Designing a minibinder against a RimI-like enzyme

The target is a ribosomal protein S18 acetylase RimI-like enzyme from Actinomycetes.

Target sequence: MSEIEIRVVRYDSLVAQQLVADALADLGRRYGGSGDETPVDVRDFESPSGAFLVAYLGGEPVGCGAWRSHGDDGETAELKRMYTAPAARGRGVARAVLGAVERSAREHGRKRLILECGDKQPEAIAMYESCGYVRIENFGYYRDSPDCLSYGRPL

Starting binder sequence: NGDEKFTEEEIDEIRRSFSEEEKAMFHRLPKTHREFVKLAKTDGRYAEAAREIGRQVRFVLSAARERM

All structures and all gains, losses and neutral effects described here are computed estimates, not measurements.

Problem: Does E48R improve the starting binder's fit with the target?

Solution: No, predicted binding worsens. Glu48, on the binder's third helix, rests against target Ser34. Arginine reverses the charge and lengthens the side chain, but the variant cannot be placed reliably on the target, so the cause is unclear. The starting binder remains the working design.

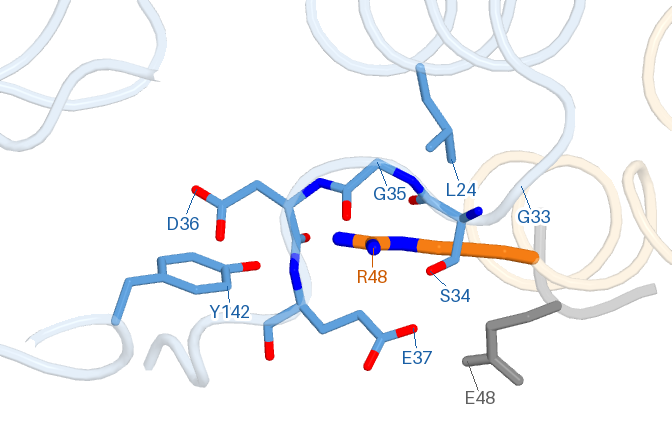
E48R overlaid on the starting pose near target Ser34 and Glu37, with the old side chain gray, the new one orange and target residues blue. Throughout, dashed lines are the polar contacts of just the one model drawn; the text follows the consensus of the predictions, so the two can differ.

Problem: Does binding rise after E22K/R28K/R67Q?

Solution: No, it is predicted to fall sharply. On the binder's second helix, Glu22 touches target Leu14, while Arg28 meets target Gln18 and forms a salt bridge with Asp22. Binder Arg67 lies near the like-charged target Arg10. Any relief of that repulsion is apparently outweighed, though without a dependable model of the complex no single replacement can be blamed.

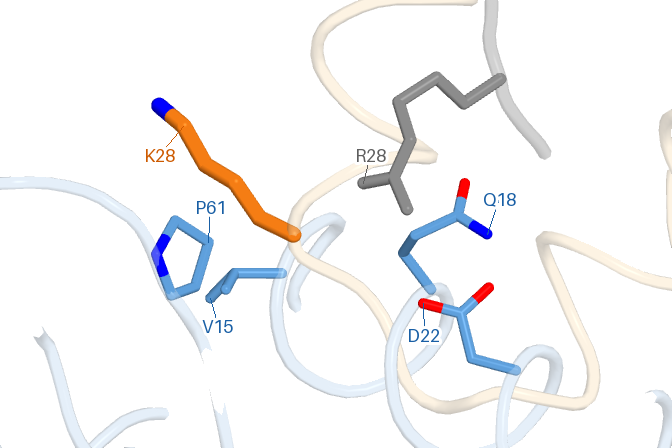
R28K overlaid on the starting pose, near target Gln18 and Asp22.

Problem: What outcome would you predict for E48R/Q56R/F59L on complex formation?

Solution: Complex formation is predicted to be favoured, and all three replacements enter the working design. Along the binder's third helix, Arg48 keeps target Ser34 and gains a salt bridge with Glu37. Where binder Gln56 meets only target Ala21, Arg56 also reaches Val20 and hydrogen-bonds to Gln17. Binder Leu59 retains target Asp12, Gln17 and Val42 but gives up Tyr11, and binder Glu52 loses target Leu24. Since E48R alone is unfavourable, the gain seems to need at least one of its companions.

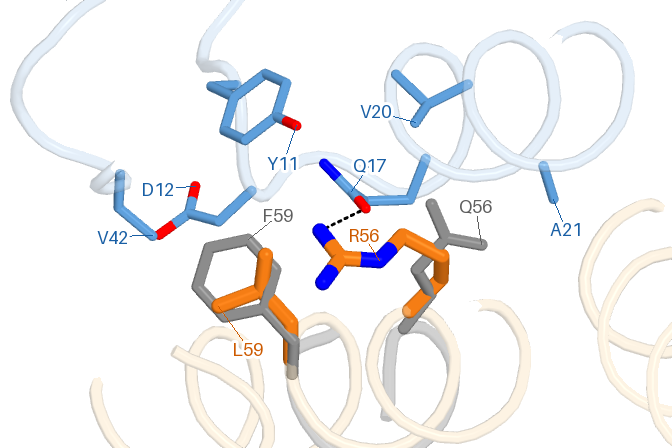
F59L and Q56R among target Tyr11, Asp12, Gln17, Val20, Ala21 and Val42.

Problem: Is binding increased, decreased or unchanged by S62A?

Solution: Decreased, by prediction. Neither serine nor alanine at this third-helix position of the binder makes a lasting contact with the target, so the contacts do not explain the loss. Ser62 stays.

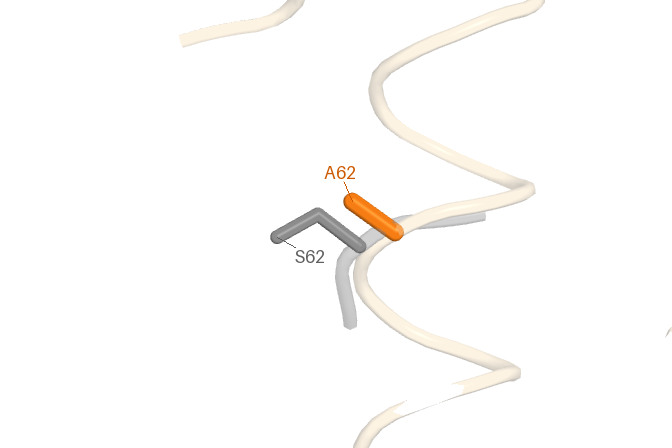
S62A, with no target residue near enough to draw.

Problem: Does L29I improve complementarity at the interface?

Solution: No, modelled binding worsens greatly. Binder Leu29 lies against target Gln18 and hydrogen-bonds to it through the backbone, whereas the variant finds no convincing bound position. Isoleucine branches closer to the backbone, which may disturb this stretch of the second helix.

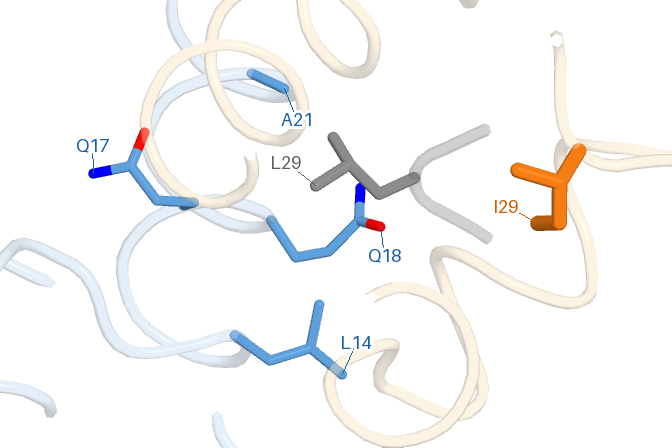
L29I superimposed on the working design, near target Gln17, Gln18 and Ala21.

Problem: Can you determine whether binding rises after N1K/F36W/R67K?

Solution: It falls steeply in the prediction. Binder Asn1 hydrogen-bonds to the backbone of target Val42, binder Phe36 covers target Ala25, and binder Arg67 sits near target Arg10. The variant's placement is uncertain. A lost hydrogen bond or an oversized ring could contribute, but this trial cannot separate them.

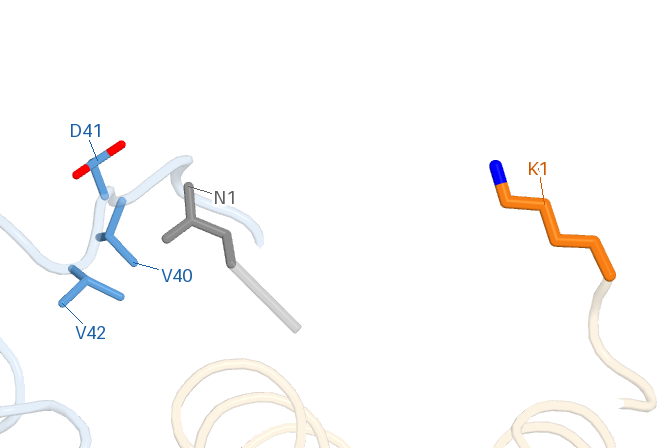
N1K superimposed on the working design, beside target Val40, Asp41 and Val42.

Problem: How would you expect R28H to affect complex formation?

Solution: It is predicted to be strongly disfavoured. Binder Arg28 lies along target Gln18 and pairs with Asp22, while histidine only grazes Gln18 and makes no salt bridge. Histidine is shorter and mostly uncharged, suggesting that this position needs reach and positive charge.

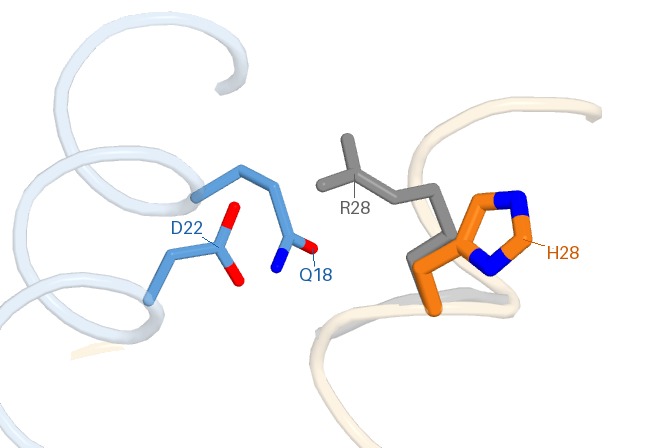
R28H with target Gln18 and Asp22.

Problem: Does F36S/L59H/A63M leave binding increased, decreased or unchanged?

Solution: Predicted binding is greatly decreased. Binder Phe36 contacts target Ala25, binder Leu59 meets target Asp12, Gln17 and Val42, and binder Ala63 also touches Asp12. No reliable complex emerges for the variant. Making two hydrophobic side chains polar while enlarging a small one plausibly spoils the packing.

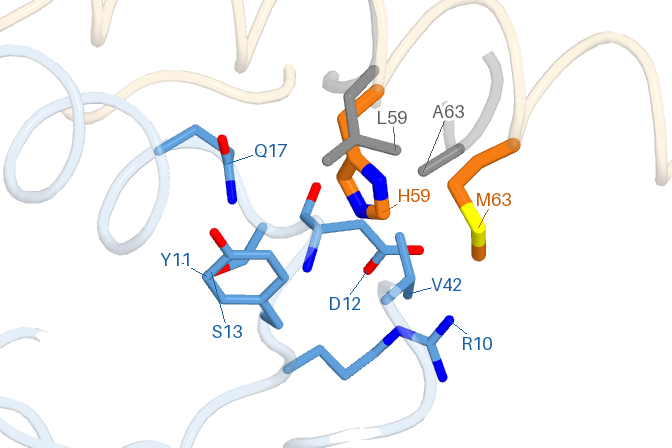
L59H and A63M overlaid on the working design, near target Asp12, Gln17 and Val42.

Problem: Does M25R/R28H/L29Y make the interface more complementary?

Solution: No, computed binding is much worse, and the bound arrangement is unresolved. The original three binder residues together cover target Leu14, Val15, Gln18 and Asp22. R28H is already costly alone, so the effects of the other two remain unknown.

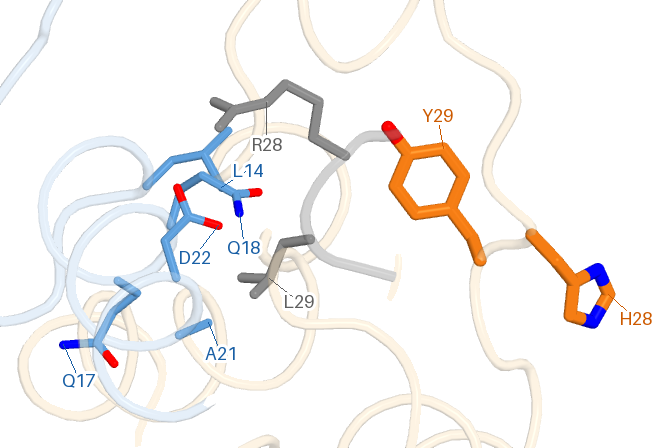
L29Y and R28H overlaid on the working design, near target Leu14, Gln18 and Asp22.

Problem: Does binding rise with F26I/R56S?

Solution: No, a large fall is predicted. Binder Phe26 leans on target Leu14, and binder Arg56 spans target Gln17, Val20 and Ala21. Smaller side chains may fail to reach these partners, although the variant's contacts cannot be modelled with confidence.

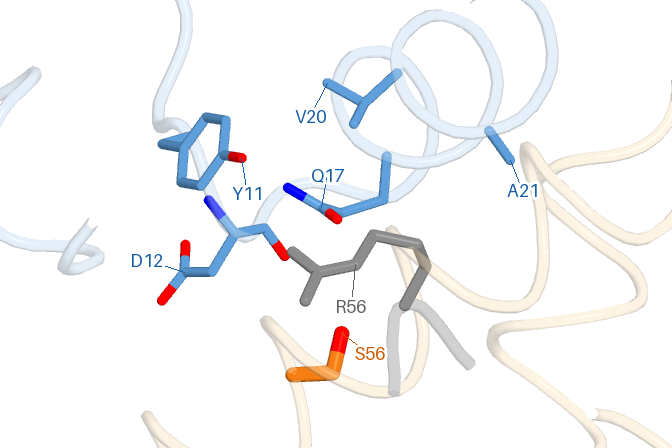
R56S superimposed on the working design, near target Gln17, Val20 and Ala21.

Problem: What do you predict F26Y/A49G does to complex formation?

Solution: It is expected to be heavily disfavoured, with no well-defined pose. Tyrosine adds a hydroxyl to the binder ring facing hydrophobic target Leu14. Binder Ala49 only brushes target Gly33 and Ser34, but glycine could loosen the third helix. Either change might be responsible.

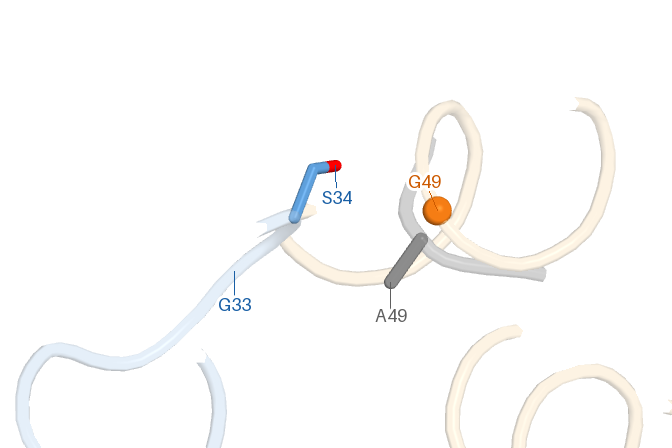
A49G beside target Gly33 and Ser34.

Problem: How would you classify binding after E66R: increased, decreased or unchanged?

Solution: Increased, in the model. Glu66, late in the binder's third helix, has no steady partner, while Arg66 forms a salt bridge with target Asp12. A long, positive side chain probably suits this acidic spot better than a negative one. E66R joins the working design.

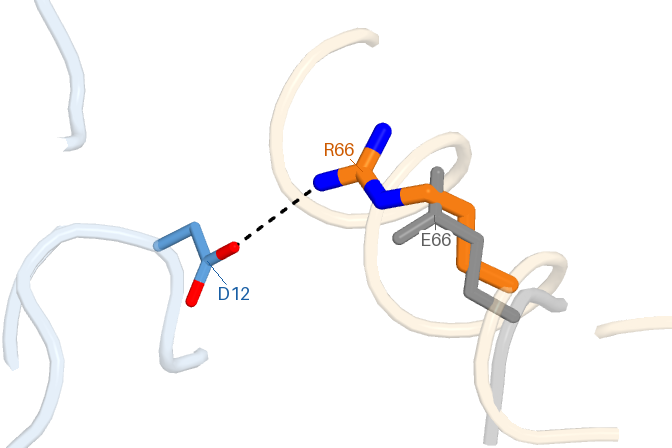
E66R with target Asp12.

Problem: Does R15L/R67N improve the fit with the target?

Solution: No, predicted binding worsens. Neither binder position, on the first and third helices respectively, holds a steady target contact before or after this trial. Elsewhere, binder Ile53 loses target Ala21, which hints at an indirect shift without establishing a cause.

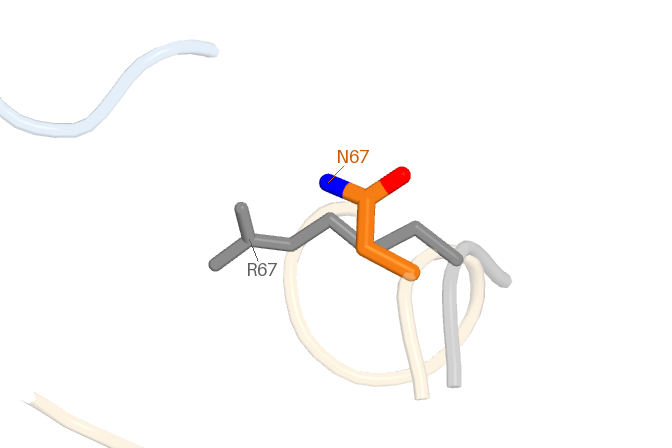
R67N, with no target residue within drawing range.

Problem: Does binding rise after P30A/I53L?

Solution: Yes, it is predicted to rise greatly, and both replacements are carried forward. Binder Leu53 keeps target Ala21 and Leu24 but drops Ala25, and binder position 30 has no persistent contact either way. Binder Leu29 and Arg56 lose some packing while keeping their hydrogen bonds, so the contacts do not account for the gain. Proline lacks a backbone amide hydrogen, and exchanging it for alanine may steady the second helix.

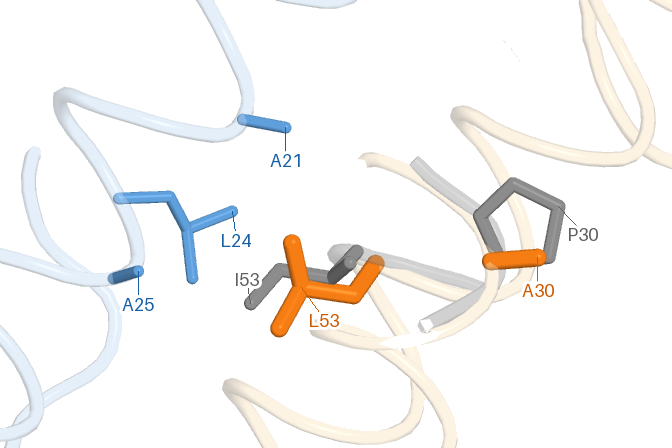
I53L and P30A with target Ala21, Leu24 and Ala25.

Problem: What effect on complex formation would you expect from R56L?

Solution: Complex formation is predicted to be much less favourable. Binder Leu56 nestles against target Val20 and Ala21, and binder Phe18 picks up target Leu14, but the hydrogen bond from Arg56 to target Gln17 is gone. Hydrophobic contact seems a poor substitute for that polar link.

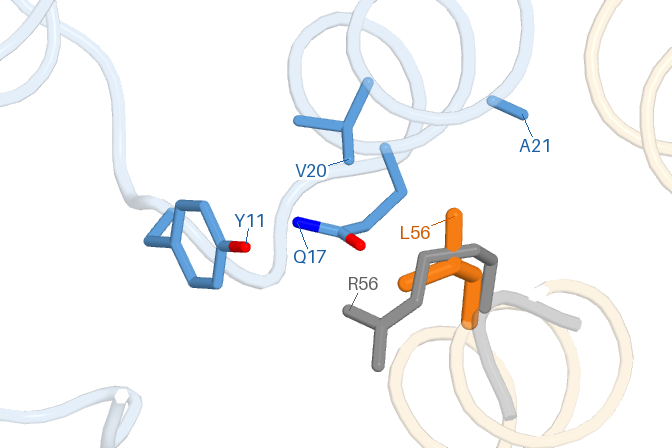
R56L among target Tyr11, Gln17, Val20 and Ala21.

Problem: Is binding increased, decreased or unchanged with M25E?

Solution: Sharply decreased, by computation. Binder Met25 stretches across target Leu14, Val15 and Gln18, whereas glutamate retains only Leu14. A charged carboxylate is probably ill suited to this largely hydrophobic patch.

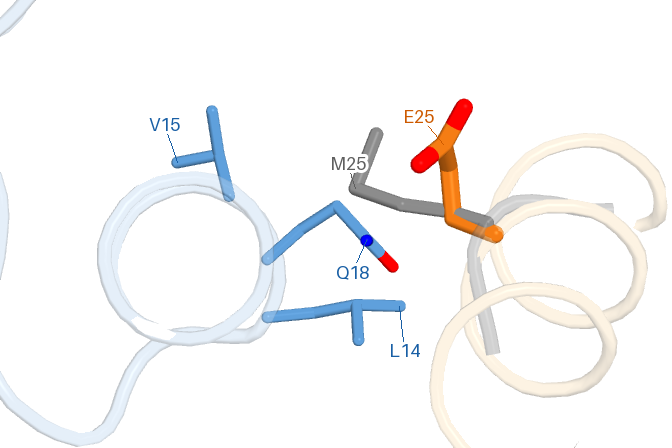
M25E with target Leu14, Val15 and Gln18.

Problem: Does L53I improve complementarity with the target?

Solution: No, predicted binding is about the same, and the working design keeps Leu53. Isoleucine holds target Leu24 and trades Ala21 for Ala25, while binder Arg56 regains packing with target Gln17, Val20 and Ala21. Because this reversal changes so little, the earlier large gain appears to come mainly from P30A.

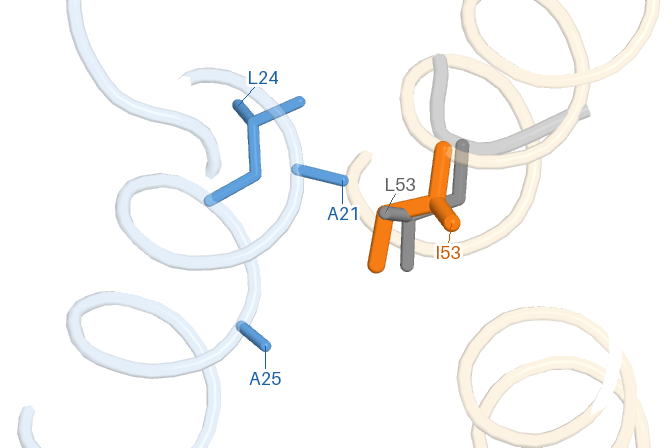
L53I with target Ala21, Leu24 and Ala25.

Problem: Can you tell whether binding rises after R56N/R66H/R67Y?

Solution: It drops heavily in the model. Binder Asn56 merely skims the target and lacks the hydrogen bond to Gln17, binder His66 loses the salt bridge to target Asp12, and binder Glu52 leaves target Leu24. Binder Tyr67 touches target Arg10 without charge repulsion, but any benefit seems too small to offset those losses.

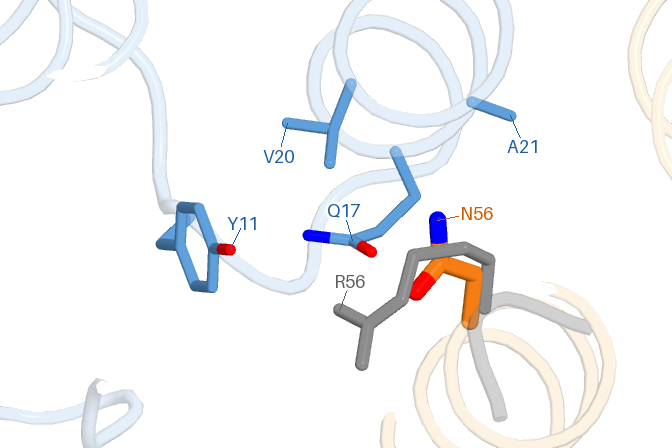
R56N among target Tyr11, Gln17, Val20 and Ala21.

Problem: What outcome do you predict for M25A/E35F on complex formation?

Solution: It is predicted to be strongly disfavoured, and no trustworthy complex is found. Alanine removes most of the binder side chain covering target Leu14, Val15 and Gln18, and phenylalanine cannot reproduce the salt bridge from binder Glu35 to target Arg29. Both losses may matter.

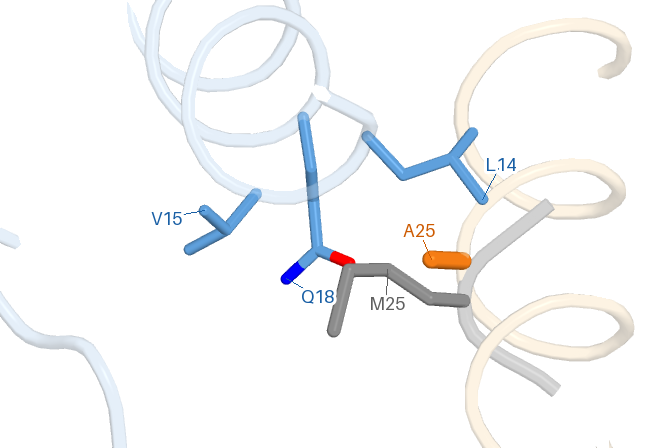
M25A with target Leu14, Val15 and Gln18.

The best design overall carries P30A/E48R/I53L/Q56R/F59L/E66R. Its interface is modelled with confidence, and its predicted binding is far better than that of the starting binder.

Final binder sequence: NGDEKFTEEEIDEIRRSFSEEEKAMFHRLAKTHREFVKLAKTDGRYARAARELGRRVRLVLSAARRRM

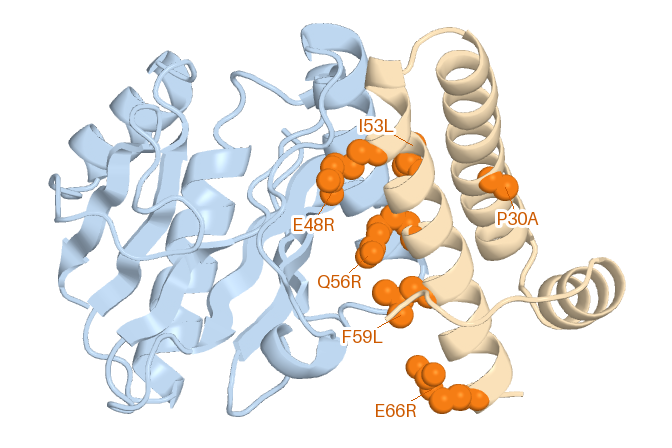
The whole final complex, with the target pale blue, the binder pale orange and side chains that differ from the start as orange spheres.

The predictions favour a binder that lays two helices against the target helix running from Leu14 to Arg29. Hydrophobic side chains occupy the middle: binder Met25, Phe26 and Val60 around target Leu14, binder Phe36 over target Ala25, and either leucine or isoleucine at binder position 53 against target Leu24. Leucine is preferred to isoleucine at binder position 29, and alanine to proline at 30.

Around this core, the predictions favour long, charged side chains with specific partners. Binder Arg28, Arg56 and Arg66 reach target Asp22, Gln17 and Asp12 respectively, and each is supported by a single-replacement trial. Binder Glu35 pairs with target Arg29 and binder Arg48 with target Glu37, though Arg48 features in a gain only alongside Arg56 and Leu59. The modelled outcomes argue against shortening the arginines at binder positions 28 and 56, putting a charge at 25, or assuming that a residue without target contacts, such as binder Ser62, can be changed freely.